# Editing a nanobody against a Streptomyces sioyaensis transcriptional regulator

Target, a transcriptional regulator from Streptomyces sioyaensis (possibly one domain of it): MTAYRVTARHAAKWWALEVPDLPGVFSQAKRLDKAEEAAREAIAVMLDVETEDVEVEIEPVLPSSRMHVG

Starting nanobody, with residues numbered sequentially along the chain: QVQLQESGGGLVQAGGSLRLSCAASGRTDSISSMAWFRQTPGKEREFVAAIILSHLSLLYADSVKGRLTISRGNAKNTVSLQMNVLKPDDTAVYYCAAGGALRRSGYDYWGQGTQVTVSS

Structure prediction before any mutation:
Amino acid sequence: MTAYRVTARHAAKWWALEVPDLPGVFSQAKRLDKAEEAAREAIAVMLDVETEDVEVEIEPVLPSSRMHVG
Amino acid sequence: QVQLQESGGGLVQAGGSLRLSCAASGRTDSISSMAWFRQTPGKEREFVAAIILSHLSLLYADSVKGRLTISRGNAKNTVSLQMNVLKPDDTAVYYCAAGGALRRSGYDYWGQGTQVTVSS
Repeated sequence: MTAYRVTARHAAKWWALEVPDLPGVFSQAKRLDKAEEAAREAIAVMLDVETEDVEVEIEPVLPSSRMHVG
Repeated sequence: QVQLQESGGGLVQAGGSLRLSCAASGRTDSISSMAWFRQTPGKEREFVAAIILSHLSLLYADSVKGRLTISRGNAKNTVSLQMNVLKPDDTAVYYCAAGGALRRSGYDYWGQGTQVTVSS
């Protein structure tokens, strides 16, 4: 199974999707449970393959910055 | 059954900007994706950027990432390519493409092309 890692960052009202191994691919979804299909379709176009041949792993990314608790 | 018309090409100095537009007309209800390709004489057409209309995904070739931006206007079956920080290597005929299959080789409809020339 060749799965592409897809990072999902929540931004305002949607999830922004990026594919680290394919940096030219930018997708989005309103709900995280729709992110897999959107990412698979975008990757399929980029690679010129059938959507059914693309596997993805959605990785939600938490904000990395935090204020020190004082 | 779909006609594509590009506009916005021309001559620009290196470092400059252009905005290309492509309007689709005819039986556009079967179009799932629109894209830009470019071609220089003696070479094969090169993928530049694409947009998937159903989920608003944006796709860019490595050679143009960060400099070119594809977008759409919702009401007109129109896509645009904003081209910034242009280089002489960007000189080409730019073609708009559209299709129903979600694959880079799945574009059935093509415009006649618009010339972009970037002078140094």

All structures and binding effects described here are computed, not measured.

## Ser57Arg

Q: What happens when the binder's Ser57, in CDR2, becomes arginine?

A: The design is predicted to bind far worse. Serine sits against Ser27 on a target strand and hydrogen-bonds to it, whereas the arginine variant cannot be placed reliably on the target. A long, charged side chain probably does not fit here. The starting design remains the current lead.

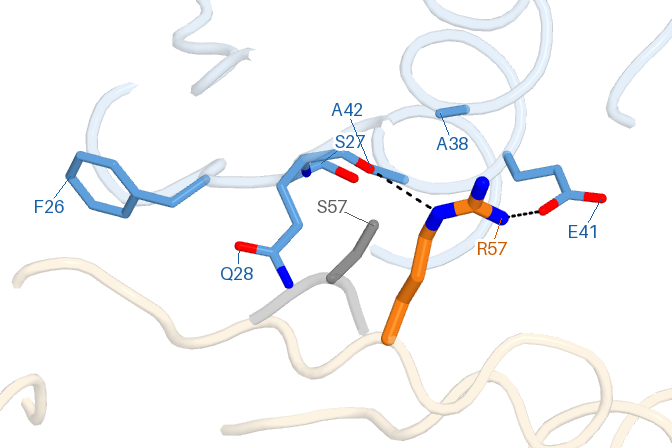
Ser57Arg near target Ser27, Ala38 and Ala42, with the old side chain in gray, the new one in orange and target residues in blue. The close-ups each come from a single predicted structure, whose polar contacts are dashed; the text follows the consensus of the predictions, so the two can differ.

## Ser54Asp/Leu56Ile

Q: How does the CDR2 pair Ser54Asp/Leu56Ile fare?

A: It ranks about level with the current lead and is not kept. Ser54 only grazes target Glu41, and aspartate makes no lasting contact. Leu56 brushes target Phe26 and Gln28, while isoleucine rests more fully against Gln28. Both positions appear peripheral.

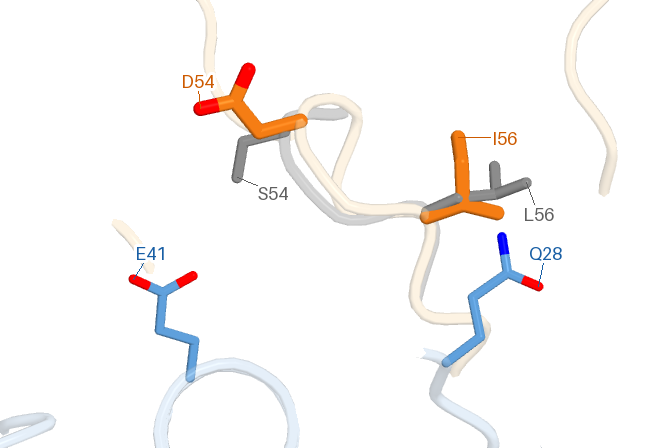
Ser54Asp/Leu56Ile beside target Gln28 and Glu41.

## Ser57Thr

Q: What does Ser57Thr, which adds just a methyl group, do?

A: It comes out behind in the prediction and is dropped. Threonine keeps the hydrogen bond to target Ser27 and also reaches Ala42. Nearby, binder Leu59 gains target Met46, but binder Ile52 loses Ala42 and binder Lys65 loses target Pro23. Even a methyl may crowd this spot enough to shift its neighbors.

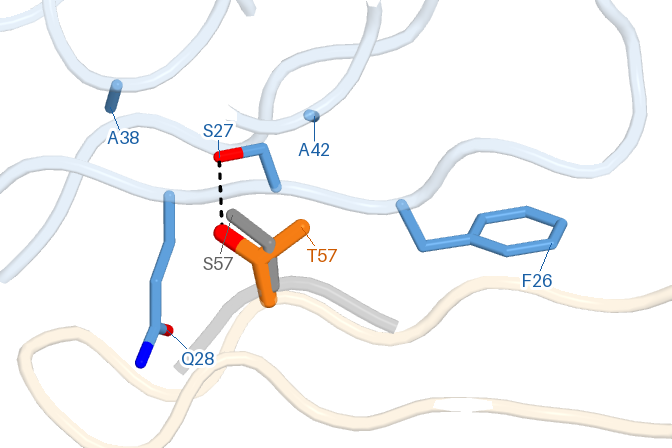
Ser57Thr among target Phe26, Ser27, Ala38 and Ala42.

## Leu59Phe/Leu102Tyr

Q: How do aromatic rings perform in Leu59Phe/Leu102Tyr?

A: The pair is predicted to destabilize the complex severely and is discarded. Leu59 in CDR2 nestles among target Val25, Ala42 and Val45, and Leu102 in CDR3 leans on target Glu41 and Val45. The variant has no dependable binding arrangement. Rigid rings may be too bulky for this patch, though either edit could be responsible.

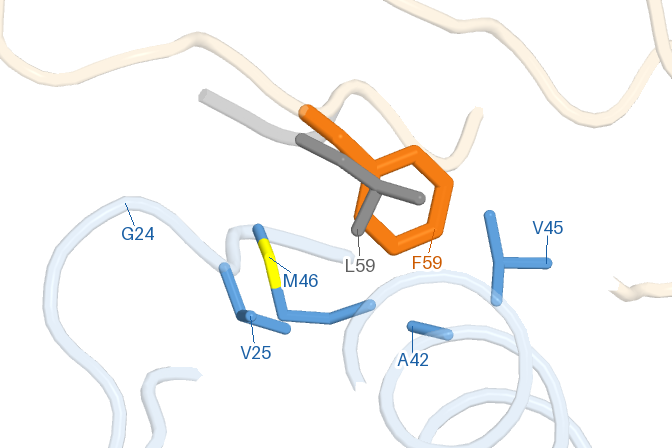
Leu59Phe facing target Val25, Ala42, Val45 and Met46.

## Leu56Asn

Q: What follows from making CDR2 more polar with Leu56Asn?

A: The design is predicted to bind better and becomes the current lead. Asparagine merely skims target Gln28, so its own contacts do not explain the gain.

The differences lie elsewhere. Binder Ser54 now hydrogen-bonds to target Glu41, binder His55 meets target Glu37, and binder Arg103 shifts its packing from target Glu50 to Asp48. The loops may settle a little differently in this design.

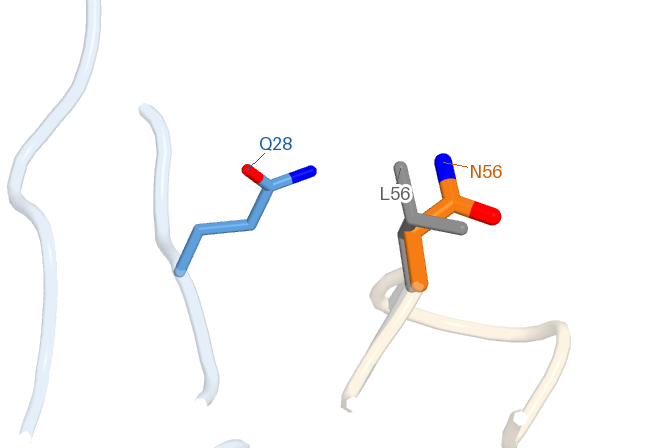
Leu56Asn next to target Gln28.

## Ile52Ser/Arg104Lys

Q: Where does Ile52Ser/Arg104Lys rank?

A: Far lower, so the current lead stands. Ile52 in CDR2 covers Glu41, Ala42 and Val45 on the target helix. Arg104 in CDR3 lies against target Met46 and Asp48, bonding to Asp48 through its own backbone. The model finds no convincing placement for the variant. Serine gives up hydrophobic bulk and lysine lacks arginine's flat guanidinium group, but their effects cannot be separated.

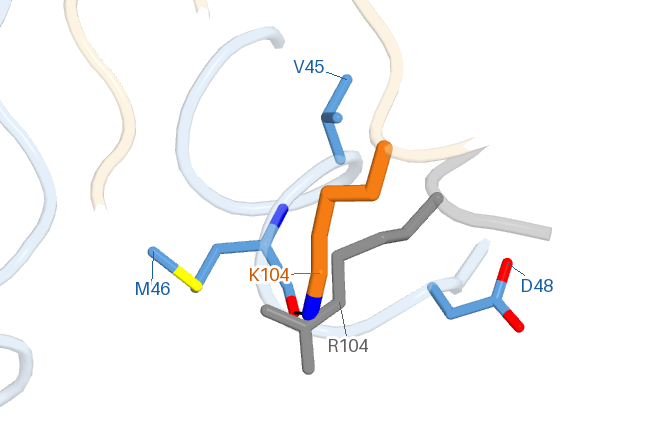
Arg104Lys near target Val45, Met46 and Asp48.

## Leu58Tyr/Arg103Tyr

Q: What is the effect of Leu58Tyr in CDR2 together with Arg103Tyr in CDR3?

A: Predicted binding is much worse, and neither edit is kept. Position 58 retains its backbone hydrogen bond with target Phe26. Arg103, however, forms salt bridges with target Asp48 and Glu50, while tyrosine only brushes Asp48 and Val49. The bond from binder Ser54 to target Glu41 also disappears. Losing the positive charge beside an acidic loop is a plausible cause, though it is not tested alone.

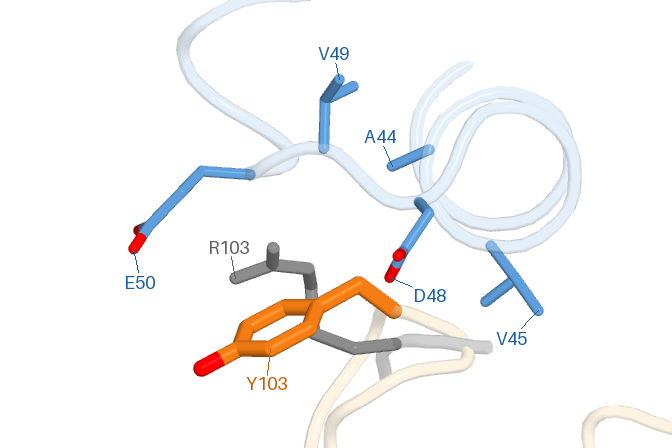
Arg103Tyr beside target Asp48, Val49 and Glu50.

## Ser54Pro/Ser105Gly

Q: What comes of replacing two serines in Ser54Pro/Ser105Gly?

A: The variant ranks lower and is set aside. Proline cannot make Ser54's hydrogen bond to target Glu41. In CDR3, glycine keeps the backbone bond to target Asp48 but loses the one from the serine hydroxyl. Binder Arg103 also loses its bond to the Asp48 backbone. The lost contacts or altered loop flexibility could account for the drop.

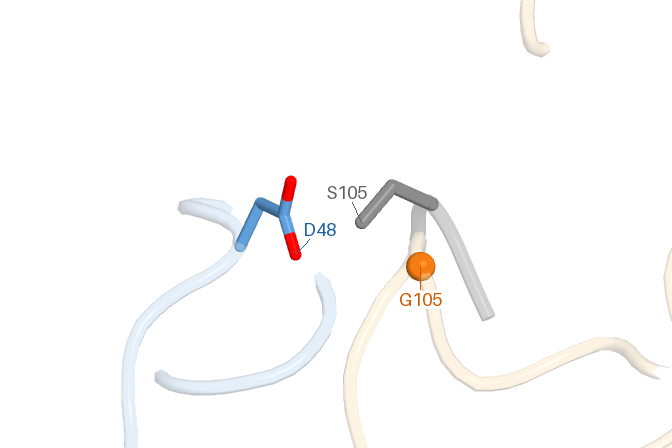
Ser105Gly next to target Asp48.

## Ile52Leu/His55Tyr

Q: How does Ile52Leu/His55Tyr, in CDR2, compare with the current lead?

A: It comes out ahead in the prediction, and both edits join Asn56 in the current lead. Leucine covers the same target residues as isoleucine: Glu41, Ala42 and Val45. His55 hydrogen-bonds to target Gln28 and Glu41, while tyrosine bonds to Glu37 instead and still rests on Glu37 and Ala38.

In CDR3, Arg104 replaces Leu102 against target Val45, and Arg103 packs less against the target. Tyrosine's longer reach and leucine's different branching may suit the helix, but neither can be credited alone.

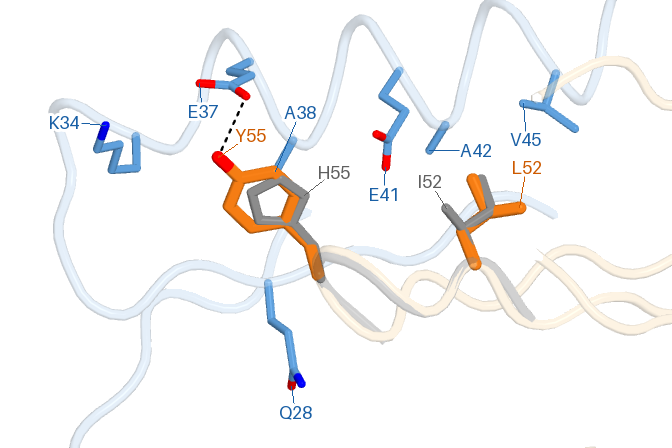
Ile52Leu/His55Tyr along target Glu37, Ala38, Glu41, Ala42 and Val45.

## Ser54Lys

Q: What does a positive charge do in Ser54Lys?

A: Predicted binding is essentially unchanged, so serine stays. Its hydrogen bond to target Glu41 gives way to a glancing contact from lysine, which suggests that the bond is dispensable.

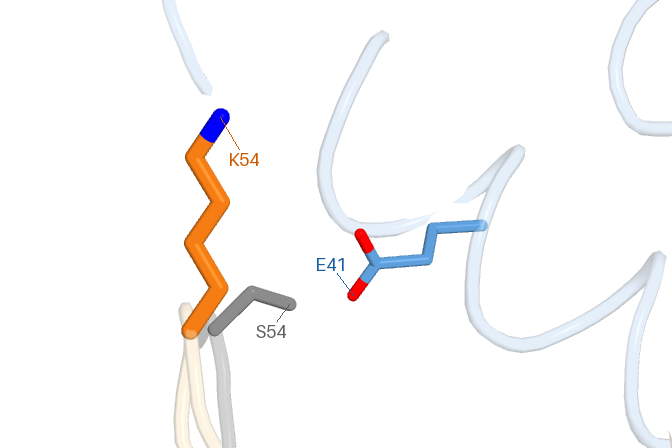
Ser54Lys beside target Glu41.

## Gly106Glu

Q: How does Gly106Glu in CDR3 affect the complex?

A: It is predicted neither to stabilize nor to destabilize it, and is not adopted. Although it follows the binder residues that hold target Asp48, position 106 makes no persistent contact as glycine or glutamate.

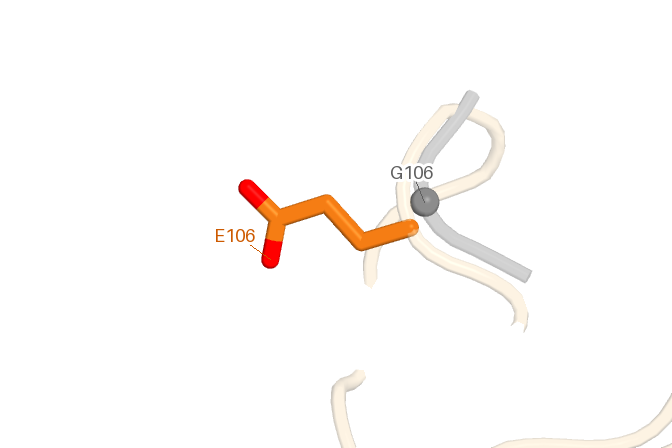
Gly106Glu, with no target residue close enough to be drawn.

## Ser32Lys

Q: What happens with Ser32Lys in CDR1?

A: The ranking hardly moves, and the current lead is retained. Neither side chain engages the target, so the added charge presumably has no partner within reach.

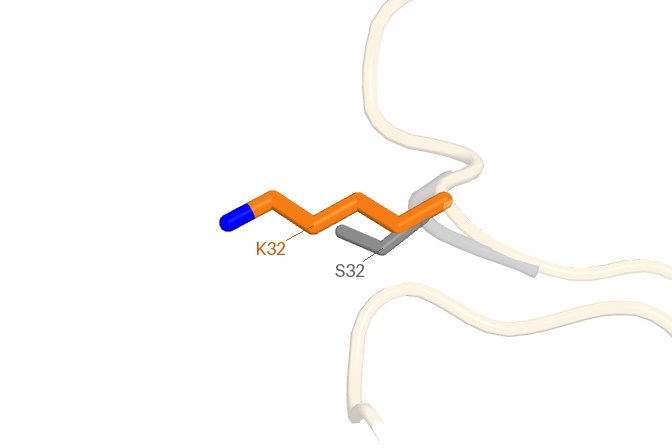
Ser32Lys, with no target residue near enough to show.

## Ala101Glu

Q: How does the CDR3 edit Ala101Glu turn out?

A: It comes out even in the prediction and is not carried forward. Neither alanine nor glutamate holds a contact with the target, which probably lets the new charge avoid the target's acidic residues.

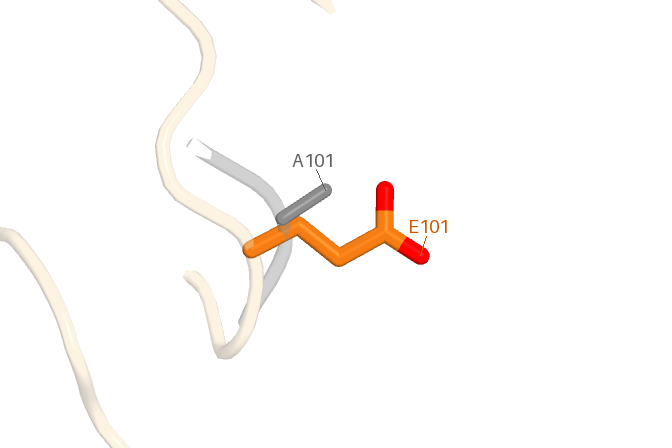
Ala101Glu, with no target residue in drawing range.

## Gly100Leu

Q: What does added hydrophobic bulk do in Gly100Leu?

A: The design is predicted to bind about as well, and glycine stays. This CDR3 position has no stable contact before or after the edit, so leucine apparently finds no target surface to cover.

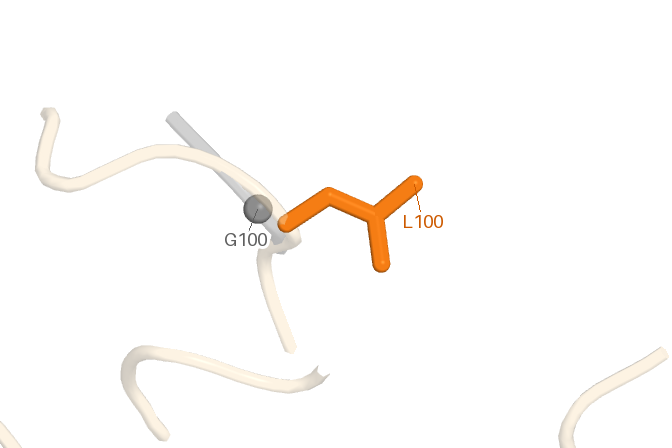
Gly100Leu, with no target residue close enough to appear.

## Ser57Lys/Leu58Ile

Q: What is the result of Ser57Lys/Leu58Ile in CDR2?

A: It falls far behind in the prediction and is rejected. In the current lead, Ser57 bonds to target Ser27 and the Leu58 backbone pairs with target Phe26. The variant cannot be positioned with any certainty. Isoleucine may contribute, but the result fits the arginine and threonine trials, which suggest little spare room at position 57.

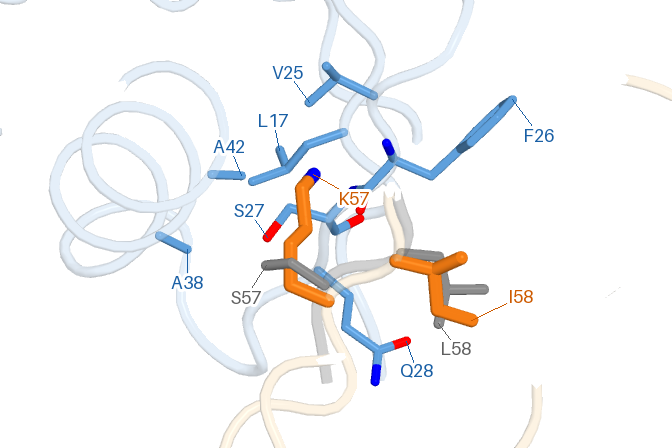
Ser57Lys/Leu58Ile laid onto the earlier design's pose, near target Val25, Phe26, Ser27 and Gln28.

## Asn56Asp

Q: How does exchanging an amide for an acid in Asn56Asp play out?

A: The two designs rank about equally, and asparagine is kept. Either residue just grazes target Gln28. Binder Tyr55 gains a backbone hydrogen bond to Gln28, without an evident predicted benefit.

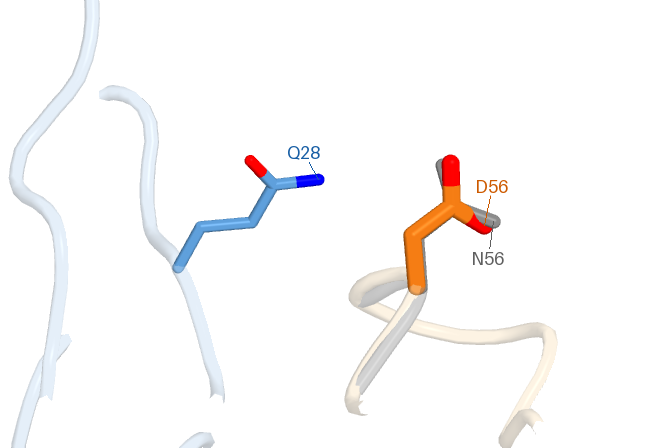
Asn56Asp beside target Gln28.

## Ser54Lys/Gly100Leu

Q: What happens when Ser54Lys and Gly100Leu are combined?

A: Predicted binding again stays about the same, leaving the current lead in place. This time Lys54 forms a salt bridge with target Glu37 in place of serine's bond to Glu41, while Leu100 remains out of contact. An exposed salt bridge may do little more than repay the cost of displacing water.

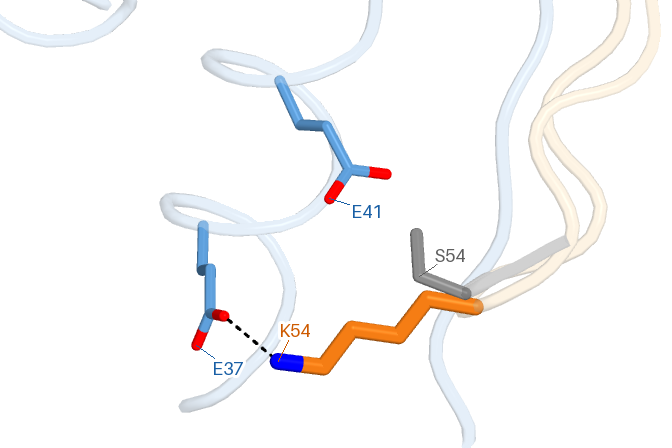
Ser54Lys near target Glu37 and Glu41.

## Asn56Leu

Q: What does restoring the original residue with Asn56Leu do?

A: It makes no clear difference to the ranking, so Asn56 remains. Both side chains make only faint contact with target Gln28. The earlier predicted advantage of asparagine does not recur alongside Leu52 and Tyr55, so it may depend on the neighboring residues.

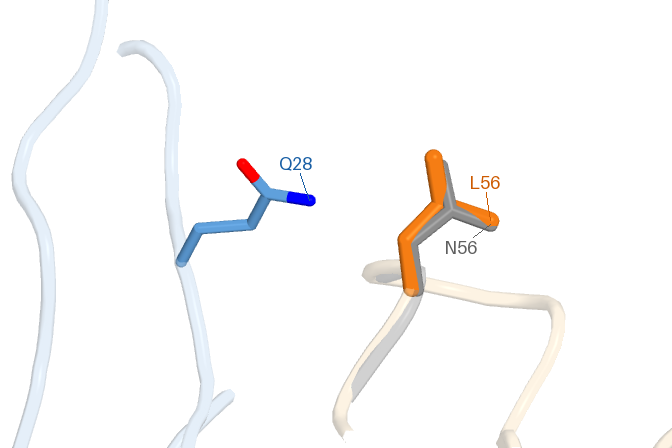
Asn56Leu next to target Gln28.

## The best design

The best design carries Ile52Leu/His55Tyr/Leu56Asn. It is predicted to bind better than the starting nanobody, and its interface is modelled with confidence.

Final sequence: QVQLQESGGGLVQAGGSLRLSCAASGRTDSISSMAWFRQTPGKEREFVAAILLSYNSLLYADSVKGRLTISRGNAKNTVSLQMNVLKPDDTAVYYCAAGGALRRSGYDYWGQGTQVTVSS

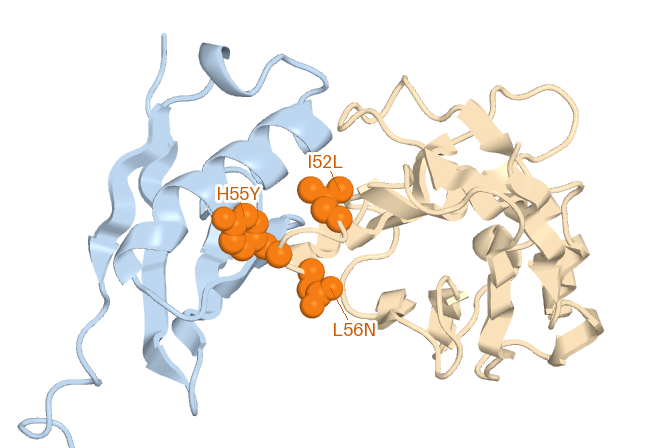
The whole final complex, with the target in pale blue, the binder in pale orange and the side chains of Ile52Leu/His55Tyr/Leu56Asn as orange spheres.

## What this target wants from a binder

The predictions favor a binder that lies closely along the target's strand. The backbones of binder Leu58 and framework Tyr60 pair with target Phe26 and Gly24, while the Tyr60 ring rests on Phe26 and binder Lys65 meets target Pro23. Position 57 does best as a small serine bonded to target Ser27.

Against the helix, they favor medium-sized aliphatic side chains. Binder Leu52 and Leu59 together cover target Val25, Glu41, Ala42, Val45 and Met46, and binder Leu102 leans on Glu41. Tyrosine at binder position 55, tested with Leu52, offers a ring for target Ala38 and a hydroxyl for Glu37.

At the acidic loop, they favor keeping binder Arg103 for salt bridges to target Asp48 and Glu50, with binder Arg104 and Ser105 hydrogen-bonding to Asp48.

The clearest thing to avoid is a larger residue at binder position 57. Aromatics at 59 and 102, serine at 52 with lysine at 104, tyrosines at 58 and 103, and proline at 54 with glycine at 105 also rank lower, though only as pairs. Position 56 accepts varied side chains and 54 tolerates either charge, while the edits tried at 32, 100, 101 and 106 make no lasting contact and bring no predicted gain.